# Designing a minibinder against an SGNH/GDSL hydrolase

The target is an SGNH/GDSL hydrolase family protein from Bacteroidota. Its site comprises two strands, a neighbouring loop and flanking helices.

Target sequence: MKYAKQEGVNLSYQMVTFPNYALEDHWNDGEIQKLIAHTTFDFIILQQGPSSQPDGREMLINYGNKLDSISQSNQSKLCYFMVWPSLKNYHTFDGVIKNHQDAAAINNAILLPVGQVWKAHFYSTKNFQYYGPDGFHPSLEGSKTAAKVIVNSLLLHH

The 64-residue binder lays its own strand between those two, while its first helix meets the loop and its second rests against a largely hydrophobic surface.

Starting binder: EEDEEGRETFPLLLVADNAPPDWTSEERKAAREHQEEEREEVARGYRAFLELVRRVAAGDPELQ

Predicted complex (target, then binder):
Amino acid sequence: MKYAKQEGVNLSYQMVTFPNYALEDHWNDGEIQKLIAHTTFDFIILQQGPSSQPDGREMLINYGNKLDSISQSNQSKLCYFMVWPSLKNYHTFDGVIKNHQDAAAINNAILLPVGQVWKAHFYSTKNFQYYGPDGFHPSLEGSKTAAKVIVNSLLLHH
Amino acid sequence: EEDEEGRETFPLLLVADNAPPDWTSEERKAAREHQEEEREEVARGYRAFLELVRRVAAGDPELQ
């Protein structure tokens, strides 16, 4: 049964993730360069742990710039997955958002503004339902909302 | 790109960084020596999330 008239699209995916890697570690490891050289991607999505600090900002900008160069040579679009701080560090939310906004603007990348959508929801409803039990990883509703924001953002730019 | 049925297909790559925000390069390196089990759990989490993204894009009625 159809819910809506929305035209569905096929996404395929691969991922490179390693516990306790920063973006520079992914770059220095070399696996992402090899993968991009072998496989064509329409979108390359960067996700870093939340940071409102200058070091986190520079990590997003500098290693995003390196990946943007490879992305353009492979006709891929670079994207930033804007994340969210833990509830313990909620006061850093605006800085996390700004670091991602700045990185995307500087590298002419697509912003996937999940954290911004989450914060707007928390502000308007006073409801923190997108956080799971540990106050950082998403609840089921948080994951669904993040996925919807990502899909909508990608489709607007294709 | 589109397949022969007119559906667009969008391959994506996620490069994910989950390091604690205040760790140095040396702290990240030291932590990795004992992380094989955590590696598999982290990968499972991201894969489950990417599968959710794929289902949303495909128009899964449960996710509207």

All structures and outcomes here are computed predictions, untested in the laboratory. Substitutions are always in the binder, and each variant is built on and compared with the incumbent, the best design so far.

1. Q: What do Thr9Arg in the strand and Glu38Arg in the second helix do?
A: The modelled interaction gets stronger, making this the incumbent. Arg9 touches target Asn10 as threonine does, while Arg38 only grazes target Pro19, which glutamate packs against. Binder Asp3 and Arg7 gain packing near the strand's start, but the contacts don't single out either substitution.

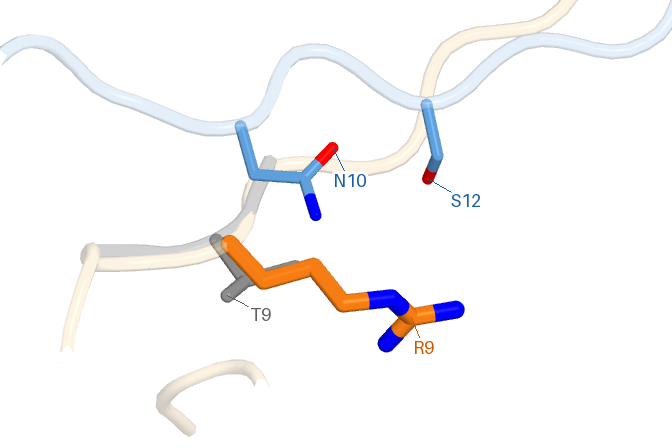
Thr9Arg beside target Asn10 and Ser12, with the old side chain gray, the new one orange and target residues blue. These views use one predicted model apiece and draw its polar contacts as dashes; the text counts only contacts that most of the models share.

2. Q: How do the strand substitutions Arg9Thr and Pro11Asn fare?
A: The ranking barely moves, so the incumbent stays. Asn11 keeps proline's backbone pairing and adds hydrogen bonds to target Ser12 and Thr40. Such bonds may merely replace bonds to water.

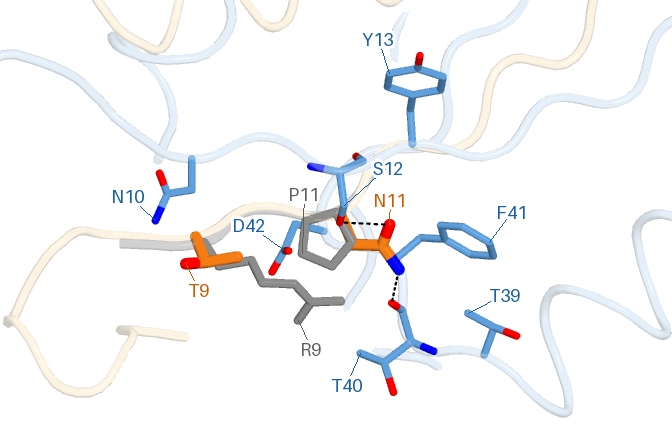
Pro11Asn and Arg9Thr near target Asn10, Ser12 and Phe41.

3. Q: What about Arg9Thr and Arg38Glu, with Asn18Asp and Trp23Ala in the loop after the strand?
A: This variant ranks lower. Asp18 loses hydrogen bonds to target Thr17 and Asn20, and Ala23 gives up a faint contact with the latter. Both earlier substitutions are also undone, so the loop may not be responsible.

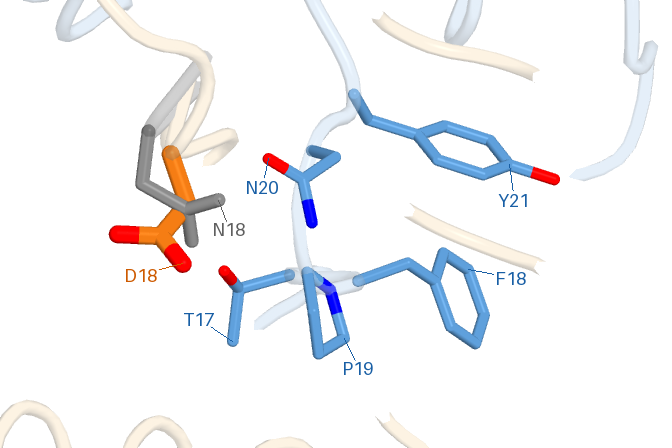
Asn18Asp beside target Thr17 through Tyr21.

4. Q: What follows from Phe10Tyr and Leu13Gln in the strand, plus Arg39Gln and Phe49Leu in the second helix?
A: They are expected to reduce affinity. Polar Gln13 loses leucine's contacts with target Leu35, Ile36 and Ile44, and Tyr10 switches backbone partners. Leu49 reaches less of the target helix, and Gln39 lets go of target Phe18. Poorer hydrophobic packing is a plausible cause.

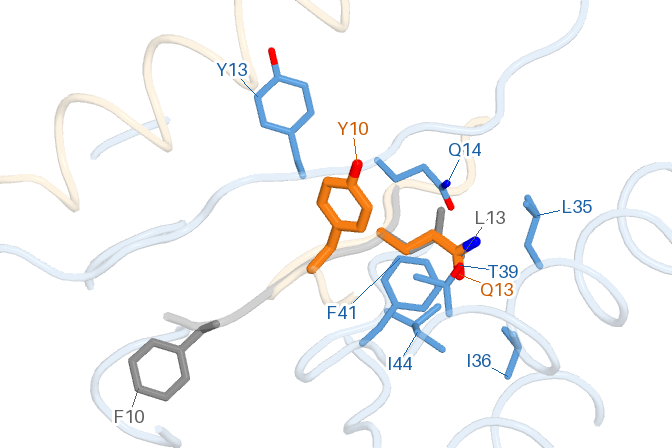
Leu13Gln and Phe10Tyr among target Tyr13, Leu35, Ile36 and Phe41.

5. Q: How does the site respond to Asn18Phe in the loop and Arg32Tyr in the first helix?
A: The modelled interaction weakens. Phe18 trades side-chain hydrogen bonds for contact with target Gly49 and Phe136. Tyr32 loses arginine's salt bridge to target Asp25 and hydrogen bond to target Asn20, which the new packing apparently cannot repay.

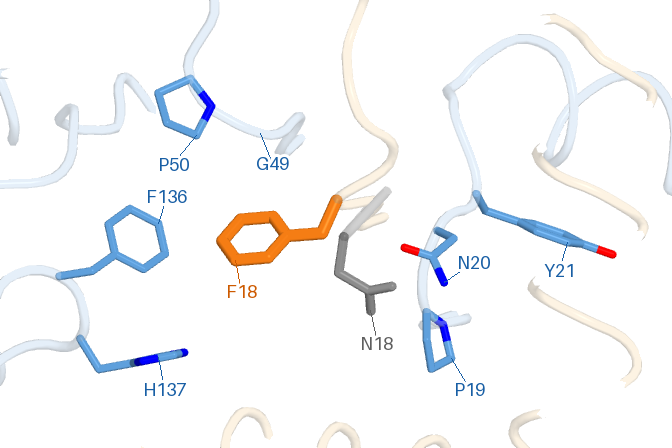
Asn18Phe near target Tyr21, Gly49 and Phe136.

6. Q: What if the strand carries Arg9Ser and Pro11Arg?
A: Predicted affinity is essentially unchanged, and neither is kept. Ser9 only brushes target Asn10, while Arg11 retains backbone bonds to target Asp42 and Phe43. At binder position 11, the backbone seems to matter more than the side chain.

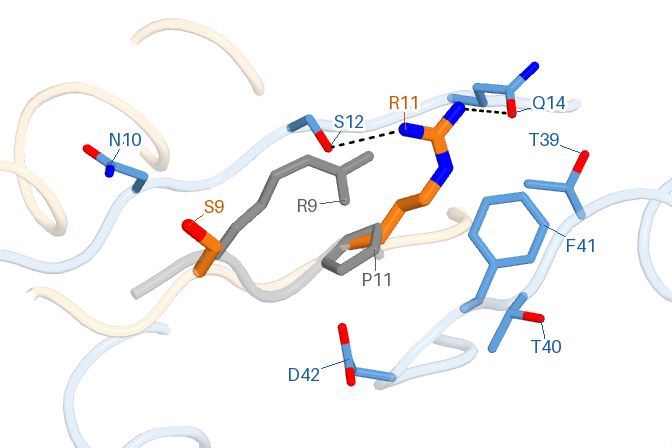
Pro11Arg and Arg9Ser near target Asn10, Phe41 and Asp42.

7. Q: Where do Ala19Glu in the loop and Arg28Pro in the first helix leave the design?
A: It ranks lower. Glu19 loses a backbone bond to target Tyr21, and Pro28 cannot reproduce arginine's salt bridges to target Glu24 and Asp25. Proline may also disturb the helix.

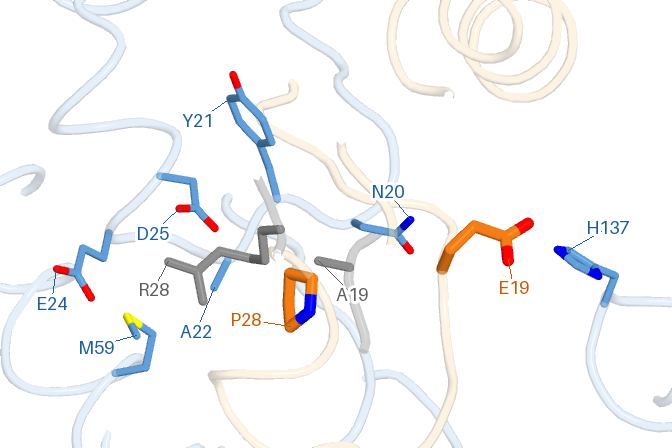
Arg28Pro and Ala19Glu near target Tyr21, Glu24 and Asp25.

8. Q: What happens with Arg9Ser and Ala16Ser in the strand, plus Asp17Glu and Ala19Gln just beyond it?
A: Affinity is expected to fall. Ser16 and Glu17 drift almost out of contact, losing backbone bonds to target Val16 and Gln47 respectively, and Gln19 unpairs from target Tyr21. This stretch may have little room for larger side chains.

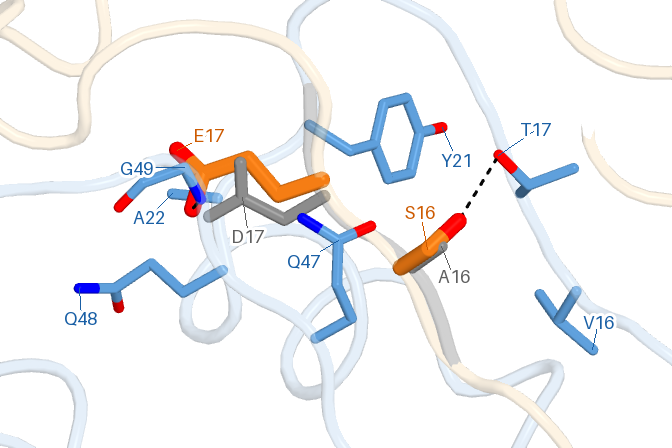
Asp17Glu and Ala16Ser near target Val16, Tyr21 and Gln47.

9. Q: How does Leu13Phe fare alongside the second-helix substitutions Leu50Phe, Val56Ala and Ala58Tyr?
A: The modelled interaction gets weaker. Phe13 stays in the hydrophobic cluster and Tyr58 keeps its backbone bond, but Phe50 loses target Met15, and small Ala56 largely withdraws from target Lys148 and Val151. The cost could therefore lie in the helix.

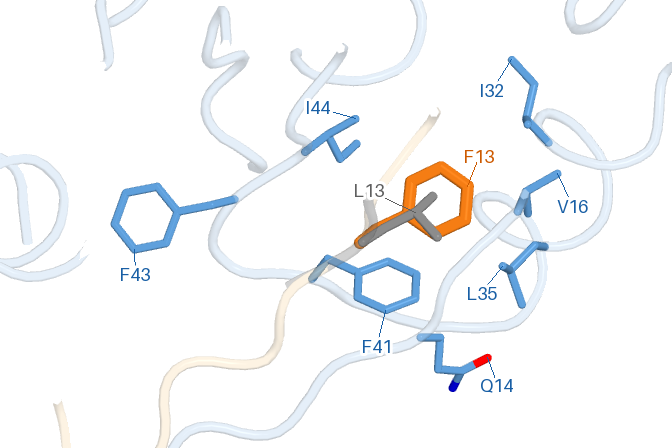
Leu13Phe among target Ile32, Leu35, Phe41 and Ile44.

10. Q: What comes of Leu13Glu with the helical substitutions Arg32Lys, Arg39Met and Arg47Met?
A: The combination ranks lower. Charged Glu13 retains packing only with target Phe41, and Lys32, though positive, misses the salt bridge to target Asp25. Both methionines preserve the arginines' packing, making the first two substitutions likelier causes.

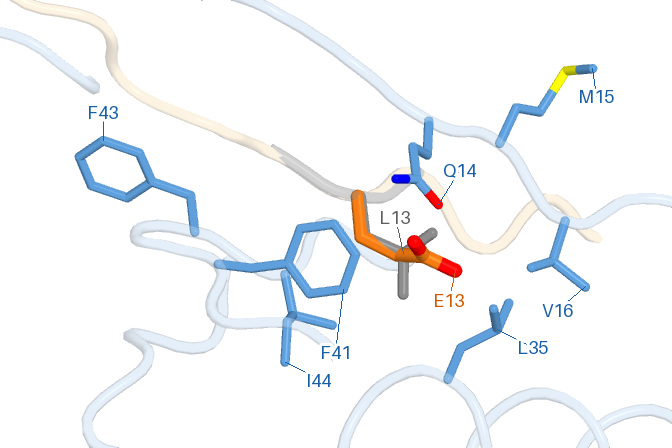
Leu13Glu among target Leu35, Phe41 and Ile44.

11. Q: What do Leu50Ala, Glu51Pro, Leu52Phe and Ala58Ser do in the second helix?
A: The variant ranks far lower. It cannot be placed reliably on the target, so its contacts are unknown. In the incumbent, Leu50 and Glu51 engage target Tyr13, and Leu52 lies against a target helix. A mid-helix proline and altered side-chain sizes could disrupt that arrangement.

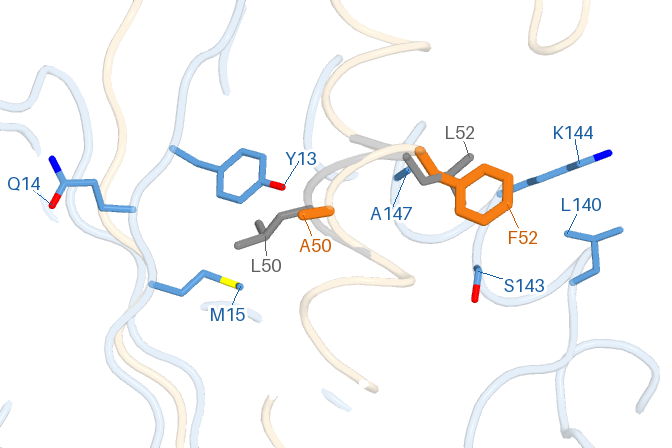
Leu52Phe and Leu50Ala with target Tyr13, Met15, Lys144 and Ala147.

12. Q: And Arg7Tyr, before the strand, with Glu51Met in the second helix?
A: The pair is expected to reduce affinity. Tyr7 loses close contact with target Gly8 and Val9, while Met51 replaces a hydrogen bond to target Tyr13 with packing. Binder Arg54 gains hydrogen bonds, however, so the explanation is unclear.

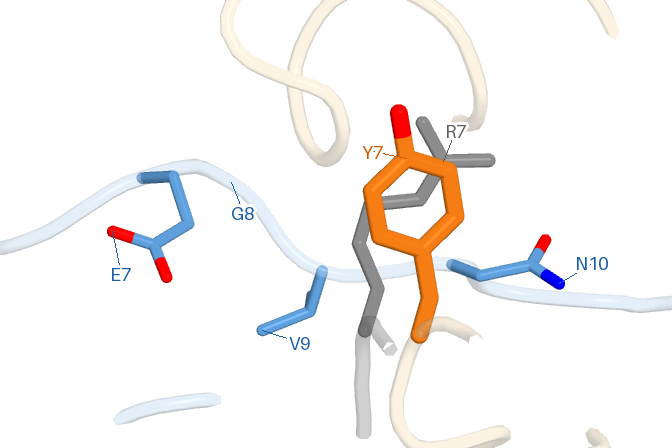
Arg7Tyr beside target Glu7 through Asn10.

13. Q: What is the effect of Val15Gln in the strand, Arg39Met in the second helix, and Arg7Asn and Leu63Gln near the ends?
A: The modelled interaction gets much weaker. Gln15 loses target Leu46 and puts a polar group beside target Ile32, probably a costly burial. Asn7 and Gln63 also shed packing, whereas Met39 keeps it, and backbone pairing frays near the strand's start.

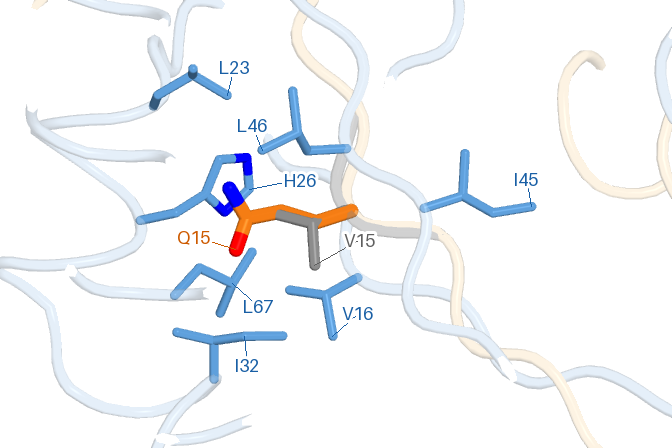
Val15Gln among target His26, Ile32 and Leu46.

14. Q: How about Phe10Leu in the strand, Asn18Asp and Glu37Gly in loops, and Val42Ile in the second helix?
A: Together they are expected to enhance affinity, and this becomes the incumbent. Leu10 adds contact with target Phe43 and a backbone bond to target Ser12. The larger Ile42 settles against target Thr17 and Pro19, which valine scarcely reaches. Asp18 stays on the target loop, and position 37 makes no lasting contact before or after. Closer hydrophobic fit may explain the gain, though no substitution is isolated.

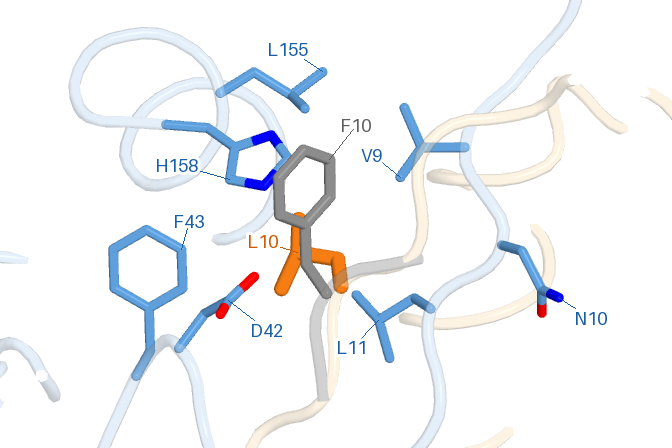
Phe10Leu among target Val9, Leu11, Phe43 and His158.

15. Q: What do Leu14Thr in the strand and Leu50Trp in the second helix bring?
A: The variant ranks level with the incumbent, which stays. Thr14 preserves backbone pairing, and Trp50 reaches beyond target Tyr13 to Met15, Ile45, Phe81 and Ile150. Binder Leu12 and Leu13 lose some contacts, perhaps offsetting that extra packing.

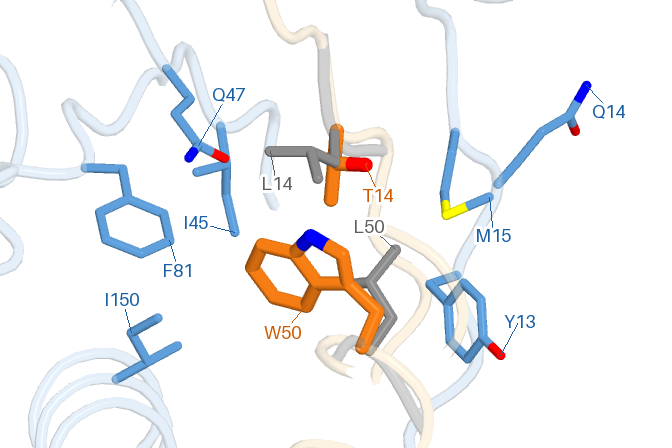
Leu14Thr and Leu50Trp among target Tyr13, Met15, Ile45 and Phe81.

16. Q: What if the second helix carries Glu51Arg and Ala58Val?
A: The modelled interaction holds steady, and neither is adopted. Val58, like alanine, only skims the target. Arg51 loses the hydrogen bond to target Tyr13, suggesting that bond is dispensable.

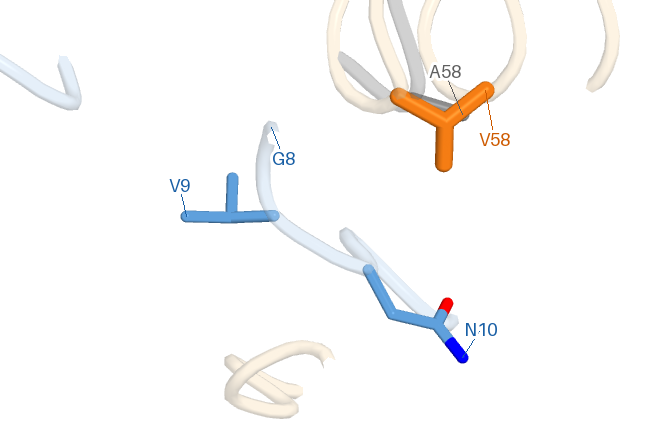
Ala58Val beside target Gly8, Val9 and Asn10.

The best design overall is variant 14, which ranks higher than the start and has a confidently predicted interface. It carries Thr9Arg, Phe10Leu, Asn18Asp, Glu37Gly, Glu38Arg and Val42Ile.

Final binder: EEDEEGRERLPLLLVADDAPPDWTSEERKAAREHQEGRREEIARGYRAFLELVRRVAAGDPELQ

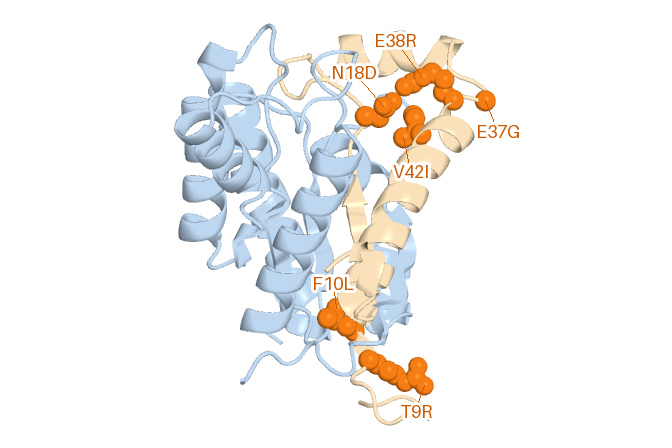
The final complex, with the target pale blue, the binder pale orange and side chains that differ from the start as orange spheres.

For this target, the predictions favor a binder strand, positions 10 to 16, that pairs along both edges and offers hydrophobic side chains such as Leu10, Leu13 and Val15. Compact residues seem to suit binder positions 16, 17 and 19, while arginines at 28 and 32 complement the acidic patch of target Glu24 and Asp25. The second helix is favored with a hydrophobic face, including Ile42, Phe49, Leu50, Leu52 and Val56. Binder positions 9, 11 and 58 appear more tolerant.

Because the substitutions come in groups, each preference remains an inference. Still, the predictions argue against polar residues at binder positions 13 and 15, prolines in the helices, and giving up the salt bridges.